Q: What is the target, and where does the binder sit?

A: It is coenzyme PQQ synthesis protein D (PqqD) from Frankiaceae, possibly just one domain of it. The binder, a nanobody, sits against a mostly helical surface and its adjoining loops. Every structure and binding effect here is computed, not measured.

Q: Here is the target sequence: MIQVRAGVLAADLGEEIVLLHPDDGAYFSLNETGTQLWRLLCAGPVAENTLIGAVADQLAAGWMVERRTAESDARALLAELAECGLVTGAEP

And the starting nanobody: QVQLQESGGGLVQPGGSLRLSCAASGSISGIDYMGWYRQPPGKQREWVATIFSDGNAPYADSVKGRFAISRDNAKNTVYLQMNDLKPEDTAVYYCNAYEDDGSSWGQGTQVTVSS

Predicted starting complex, target first:
């Protein structure tokens, strides 16, 4: 189950979300993919593959991006968030 | 692959309520999530709400507190209860379901909120 790391602060600016890492105060600006992923996680923990599928559906809903591309983008972003310590529960 | 059929759309005055249904052709108990999207006139389809298999249900900010998504596994149906409807809720509403490596989409049902 993927979930938000305790202590991460978020500012929802509408079209984007900015995160503050509690340990070093670094700011992370989420793009559209990250914003959708983060909003899904704010409701509670989500299994990794289910989270990727839901983000991909949201990104592909406008028919501007192929679903396979949306899935790849979501996986890359999730990996980046995990490496930055902003989420927990990602499987190797 | 499951087939989905929406129903319950219509014309309603501002402040009114509608309940949308999404009937599935097969069991939904094994489906990872189902959800609702809408496409306002001249705009791209946008996410409304999702319900995961554990019952957890995130919503878009524009509908929080007014809309409620639910599922009835015995009837293989997902619902969207829409209250306090506003003209900006006017759209074609689509349901979807995610299983395996793909999504299934319904044909849509029109909701029009007009005085």
């Amino acid at each position: 189950m993927i979930q938000v790391r305790a202590g991460v602060l978020a500012a929802d600016l509408g079209e984007e979300i900015v995160l503050l890492h509690p340990d070093d105060g670094a700011y992370f600006s989420l793009n559209e993919t990250g914003t959708q992923l983060w909003r899904l996680l704010c409701a509670g923990p989500v299994a990794e593959n289910t989270l990727i599928g839901a983000v991909a559906d949201q990104l592909a809903a406008g028919w501007m991006v192929e679903r396979r591309t949306a899935e790849s983008d979501a996986r890359a972003l999730l990996a980046e968030l995990a490496e930055c310590g902003l989420v927990t529960g990602a499987e190797p | 692959q499951v087939q989905l059929q929406e129903s319950g759309g219509g014309l309603v005055q501002p402040g009114g309520s509608l309940r949308l249904s999404c009937a599935a052709s097969g069991s939904i108990s094994g489906i990872d999530y189902m959800g609702w999207y809408r496409q306002p006139p001249g705009k791209q389809r946008e996410w409304v709400a999702t319900i995961f298999s554990d019952g957890n249900a995130p919503y878009a900010d524009s509908v929080k507190g007014r809309f409620a998504i639910s599922r009835d596994n015995a009837k293989n149906t997902v619902y969207l209860q829409m209250n306090d409807l506003k003209p900006e809720d006017t759209a074609v509403y689509y349901c979807n379901a995610y299983e395996d490596d793909g999504s299934s989409w319904g044909q849509g049902t029109q909701v029009t909120v007009s005085s």

How should I read the mutations?

A: They are all in the binder, numbered sequentially rather than by an antibody scheme. Each candidate is made from and compared with the working design, the best so far, which only an improvement replaces.

Q: Should I expect N56S with Y98I to leave binding intact, or change it?

A: Expect a change, much for the worse. In CDR2, Asn56 rests on target Ala43, while CDR3's Tyr98 lies against target Gly53 and Arg67. With both shortened, no reliable binding arrangement emerges, and either could be responsible.

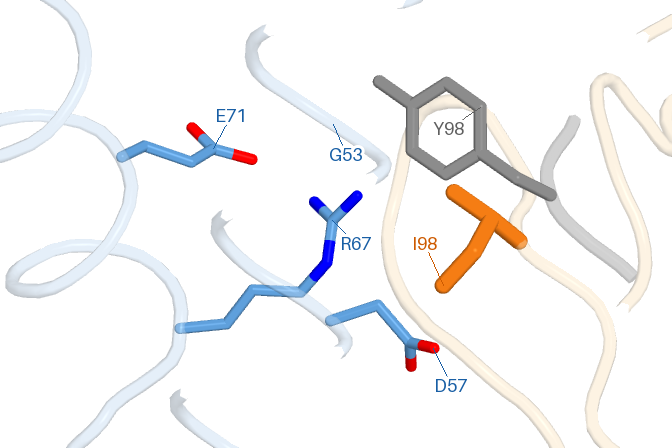
Y98I near target Gly53, Asp57 and Arg67, with the old side chain gray, the new one orange and target residues blue. The close-ups each come from a single predicted structure, whose polar contacts are dashed; the discussion ignores those that don't recur across predictions.

Q: Do D54N, P58I and Y98R strengthen or weaken the complex?

A: They are predicted to strengthen it, and all three carry forward. Arg98 gives up target Gly53 but forms a salt bridge with target Asp57, plausibly outweighing repulsion from target Arg67. In CDR2, Pro58 touches target Leu40 and Ala43, whereas Ile58 meets Arg39 and Leu40. Binder position 54 makes no lasting contact either way. The credit cannot be divided.

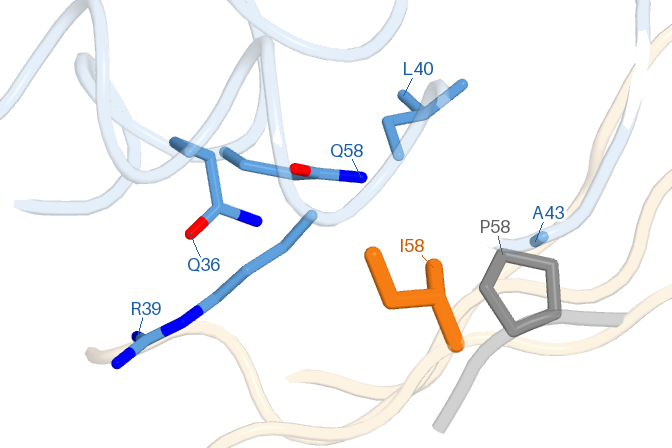
P58I beside target Arg39, Leu40 and Ala43.

Q: I need a binder at least as good as the working design. Does F52W clear that bar?

A: No, its predicted binding falls far short. CDR2's Phe52 nestles against target Leu40, Thr50 and Ala54. Tryptophan leaves no convincing complex, perhaps because its double ring is too bulky for that patch.

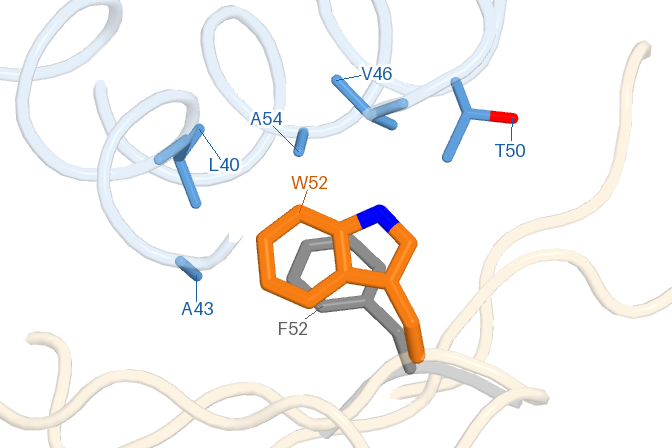
F52W among target Leu40, Thr50 and Ala54.

Q: Do D32T, N56H and I58F strengthen the binder's hold?

A: No, modelled binding gets much weaker. CDR1's Asp32 only grazes target Thr50, but Asn56 hydrogen-bonds to the backbone of target Ala43, and Ile58 leans on target Arg39 and Leu40. The candidate has no clear placement; the two new rings may crowd CDR2.

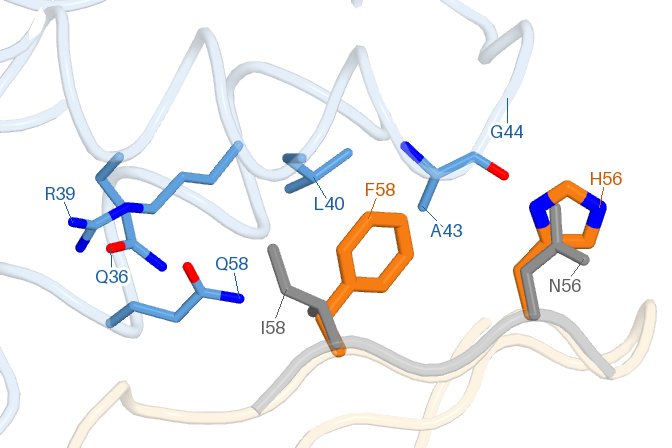
I58F and N56H overlaid on the earlier pose, near target Arg39, Leu40 and Ala43.

Q: Should I expect D101G with S103L to change binding?

A: Yes, expect a change for the better, and both join the working design. Neither CDR3 position has a stable contact beforehand. Leu103 now rests against target Asp57, Gly101 stays free, and binder Asn56 settles onto target Ala43. Added packing or less negative charge near that aspartate could explain the gain.

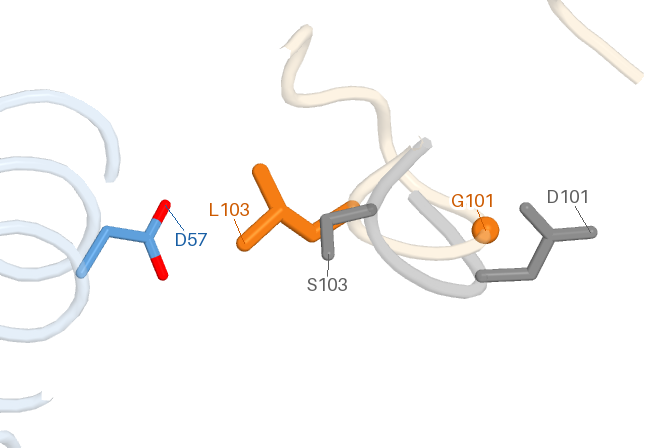
S103L and D101G, shown with target Asp57.

Q: Do Y33M and A57I strengthen or weaken the complex?

A: They weaken it sharply in the prediction. CDR1's Tyr33 lies across target Thr50, Gly53, Ala54 and Asp57, hydrogen-bonding to Asp57 and the backbones of Gly53 and Ala54. CDR2's Ala57 merely brushes target Ala43. No dependable complex remains, and methionine, lacking both ring and hydroxyl, is the likelier cause.

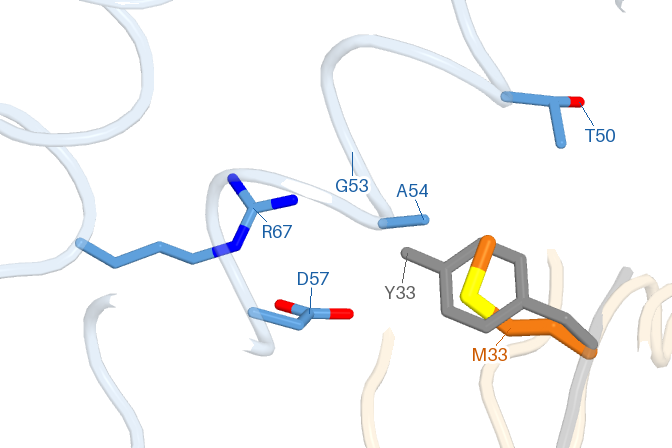
Y33M overlaid on the earlier pose, facing target Gly53, Ala54 and Asp57.

Q: Does a candidate with Y33F, F52W and A57P at least match the working design?

A: No, it is predicted to fall far short, with no definite docking position. It removes Tyr33's hydroxyl, repeats the unfavorable tryptophan and puts a rigid proline into CDR2, so the blame is hard to assign.

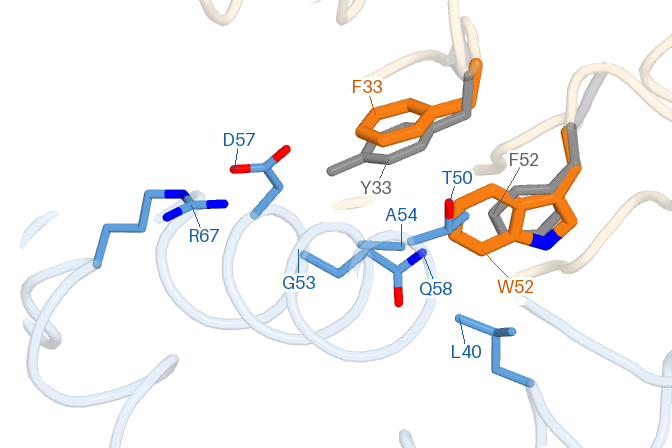
Y33F and F52W overlaid on the earlier pose, near target Leu40, Ala54 and Asp57.

Q: Do Y33I, R98Y and L103F strengthen the hold?

A: No, computed binding gets far weaker, and the placement becomes uncertain. All three original residues engage target Asp57, through a hydrogen bond, a salt bridge and packing respectively, so its partners are disturbed all at once.

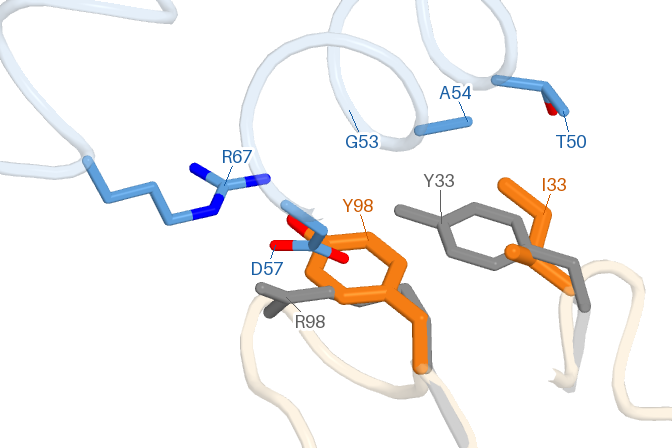
Y33I and R98Y overlaid on the earlier pose, around target Asp57 and Arg67.

Q: Should I expect Y33F alone to leave binding intact?

A: No, expect a large change for the worse. Phenylalanine keeps the ring and loses only the hydroxyl, yet no credible complex forms. That suggests Tyr33's hydrogen bonds to the target helix are essential and ring packing is not enough.

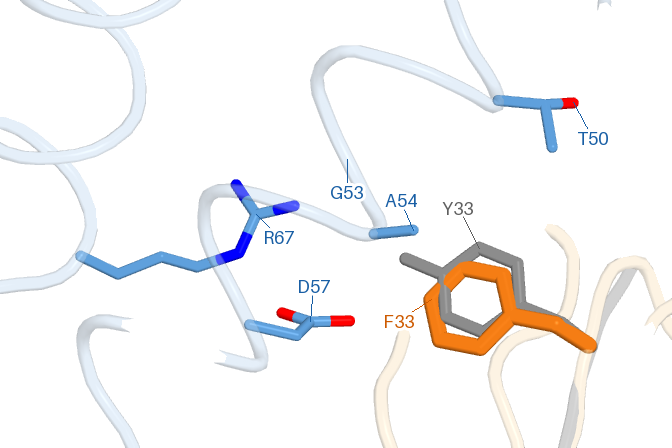
Y33F overlaid on the earlier pose, beside target Gly53, Ala54 and Asp57.

Q: Does Y33E strengthen or weaken the complex?

A: It is predicted to weaken it greatly, leaving no settled arrangement. Glutamate is polar, but when charged it cannot donate a hydrogen bond to backbone carbonyls, and it probably repels target Asp57.

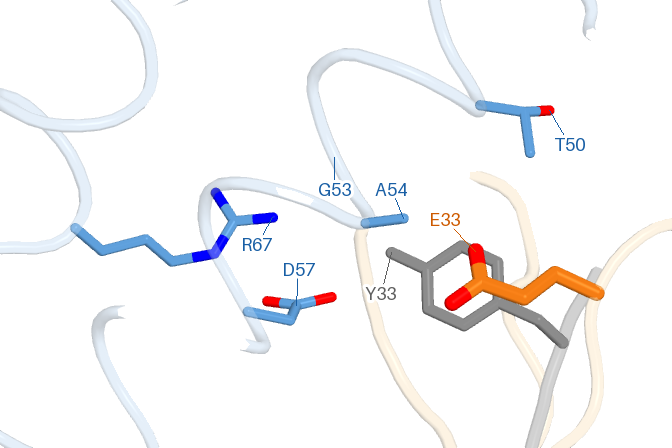
Y33E facing target Gly53, Ala54 and Asp57.

Q: Does Y33T meet the standard of the working design?

A: No, modelled binding is far below it, without a trustworthy placement. Threonine has a hydroxyl, but is presumably too short to deliver it where tyrosine does or to cover the helix.

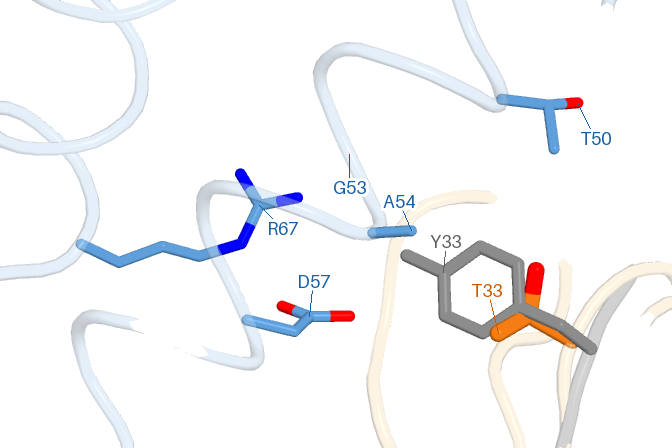
Y33T overlaid on the earlier pose, near target Thr50, Ala54 and Asp57.

Q: Do Y33G and I58G strengthen the hold?

A: No, predicted binding gets much weaker. Stripping these side chains removes Tyr33's network and Ile58's contact with target Leu40. The nanobody docks differently, with Gly33 just skimming target Tyr27 and Gly58 target Leu9.

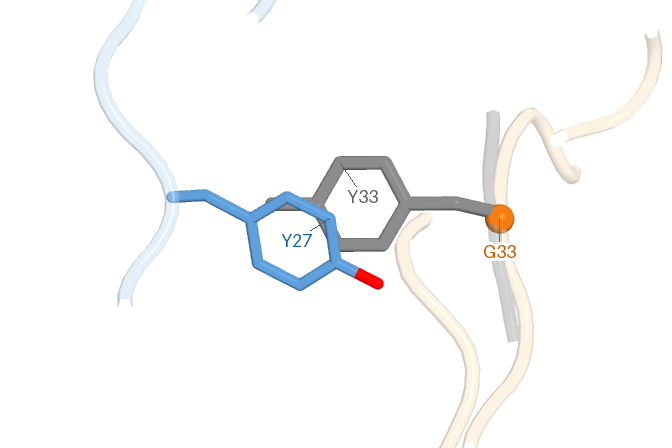
Y33G near target Tyr27, with the old binder overlaid on the new pose.

Q: Should I expect A57I, R98Y and L103T to change binding?

A: Yes, expect a change for the worse, though the complex holds together. Tyr98 returns to target Gly53 and Arg67, sacrificing the salt bridge, probably the main cost. Thr103 trades packing on target Asp57 for a hydrogen bond to it, and Ile57, like alanine, only brushes target Ala43. Binder Asp32 also loses a hydrogen bond to target Thr50.

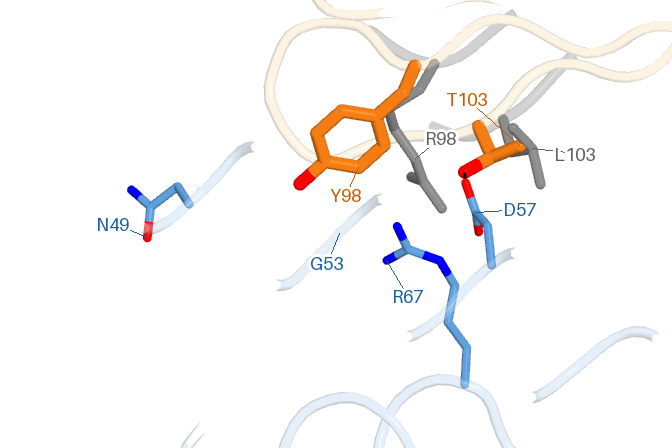
R98Y and L103T around target Gly53, Asp57 and Arg67.

Q: Does R98Y by itself strengthen or weaken the complex?

A: It weakens it severely in the prediction, with no clear docking left. This points to the value of Arg98's salt bridge with target Asp57. Tyrosine does dock in the starting design and the previous candidate, so its cost seems to depend on the residues accompanying it.

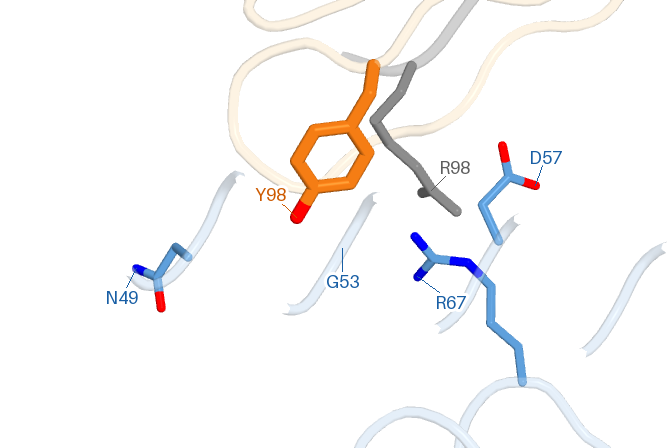
R98Y near target Asp57 and Arg67.

Q: Is a candidate with D32N, N56Y and L103R at least as good as the working design?

A: No, its computed binding falls far short, and its position is unresolved. Binder Asp32 touches and hydrogen-bonds to target Thr50, Asn56 does likewise with target Ala43, and Leu103 covers target Asp57. Arginine could pair with that aspartate, but any benefit is invisible in this combination.

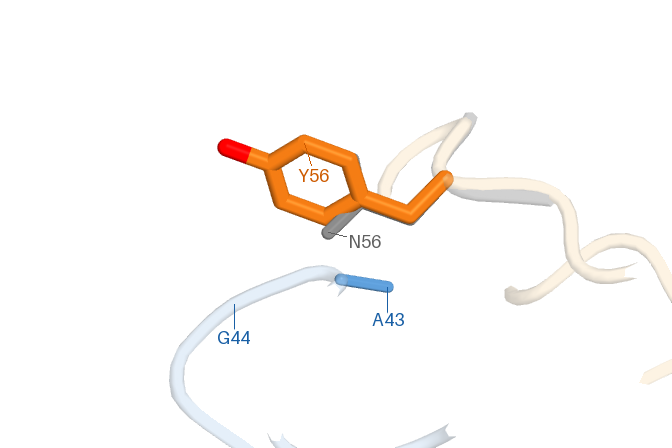
N56Y overlaid on the earlier pose, beside target Ala43 and Gly44.

Q: Do I58P, R98F and L103D strengthen the hold?

A: No, predicted binding gets far weaker, with no reliable complex. Proline replaces the isoleucine on target Leu40, phenylalanine cannot form the salt bridge, and Asp103 would put a negative charge beside target Asp57. Those last two look the most damaging.

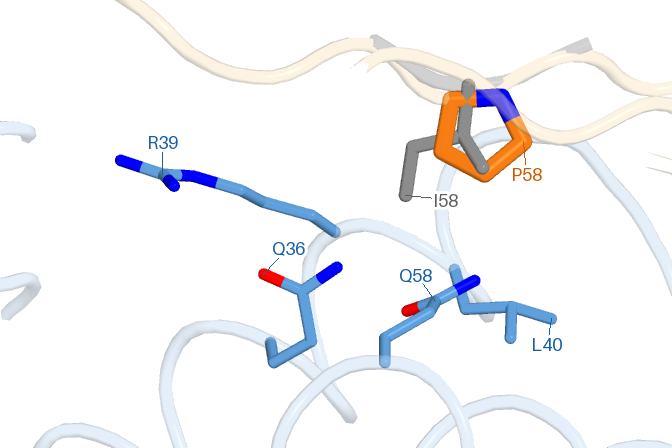
I58P overlaid on the earlier pose, near target Arg39 and Leu40.

Q: Should I expect D32Y, T50S and F52E to leave binding intact?

A: No, expect it to worsen greatly, with no convincing placement. Binder Asp32 hydrogen-bonds to target Thr50, and the binder's own Thr50, in CDR2, to target Gln58. Both are altered, while glutamate brings charge to Phe52's largely nonpolar patch, a likely mismatch.

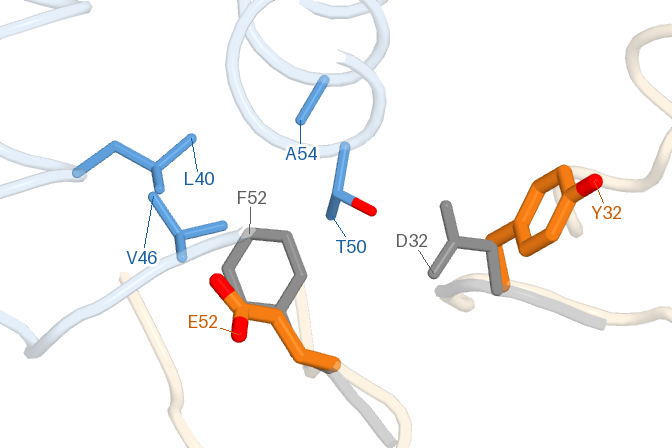
F52E and D32Y overlaid on the earlier pose, near target Leu40, Thr50 and Ala54.

Q: Do D32L and F52I strengthen or weaken the complex?

A: They weaken the modelled complex considerably. Leu32 cannot keep aspartate's hydrogen bond and hardly reaches target Thr50. Ile52 keeps target Leu40 and Thr50 but swaps Ala54 for Val46. New hydrogen bonds form elsewhere, but binder Thr50 loses its bond to target Gln58, and binder Asp61 its salt bridge with target Arg39. Nonpolar character alone may not preserve the fit.

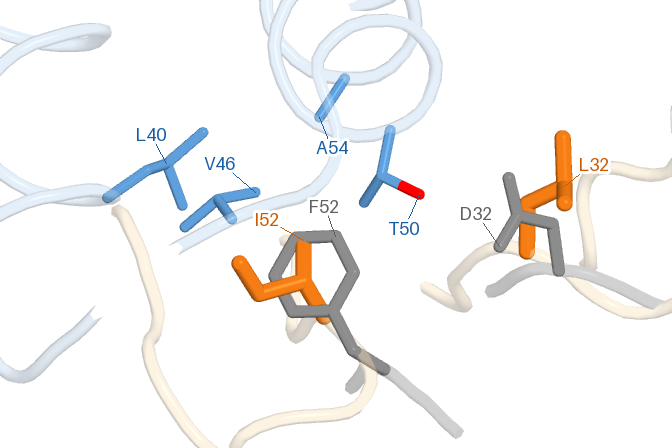
F52I and D32L beside target Leu40, Val46, Thr50 and Ala54.

Q: Does A57I alone reach the working design's level?

A: Yes, it is predicted to surpass it, and the mutation is kept. Isoleucine only brushes target Ala43, as alanine does, so local contacts do not explain the gain. Farther away, framework Gln44 gains a hydrogen bond to the backbone of target Met64, perhaps through a subtle shift. The earlier losses involving A57I therefore probably stem from its companions.

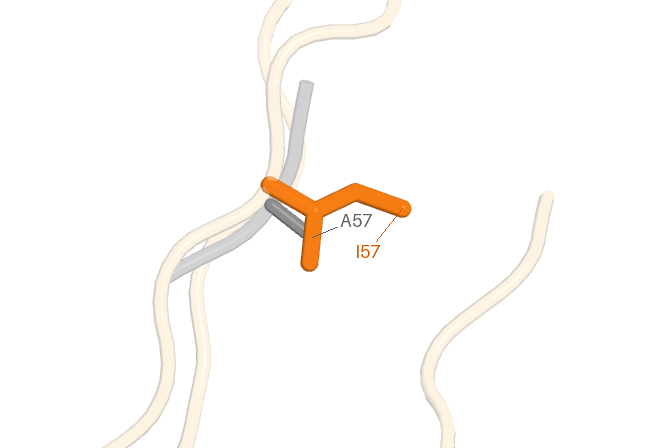
A57I, with no target residue close enough to be drawn.

Q: Which design is best overall?

A: The one carrying D54N, A57I, P58I, Y98R, D101G and S103L. Its predicted binding is far better than the start's, and its interface is modelled with confidence.

Its sequence is: QVQLQESGGGLVQPGGSLRLSCAASGSISGIDYMGWYRQPPGKQREWVATIFSNGNIIYADSVKGRFAISRDNAKNTVYLQMNDLKPEDTAVYYCNAREDGGLSWGQGTQVTVSS

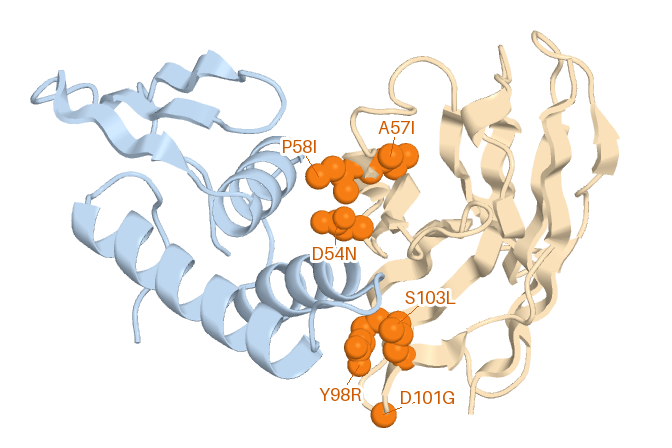
The final complex, with the target pale blue, the binder pale orange and side chains that differ from the start as orange spheres.

Q: What does this target want from a binder?

A: The predictions favor surrounding target Asp57 with binder Tyr33, whose hydroxyl also reaches the helix backbone, a positive Arg98 and a nonpolar Leu103. Around target Leu40, they favor phenylalanine at binder position 52, with isoleucine at 58 and, less directly, at 57.

The small polar residues Asp32, Thr50 and Asn56 seem worth keeping against target Thr50, Gln58 and Ala43 respectively, though none is changed alone. The framework contributes too: Gln44 and Arg45 hydrogen-bond to the target backbone from Ala61 to Met64, and Asp61 pairs with target Arg39.

The predictions argue against replacing Tyr33, even with phenylalanine, enlarging Phe52, giving up Arg98's charge or placing acidic side chains next to target Asp57.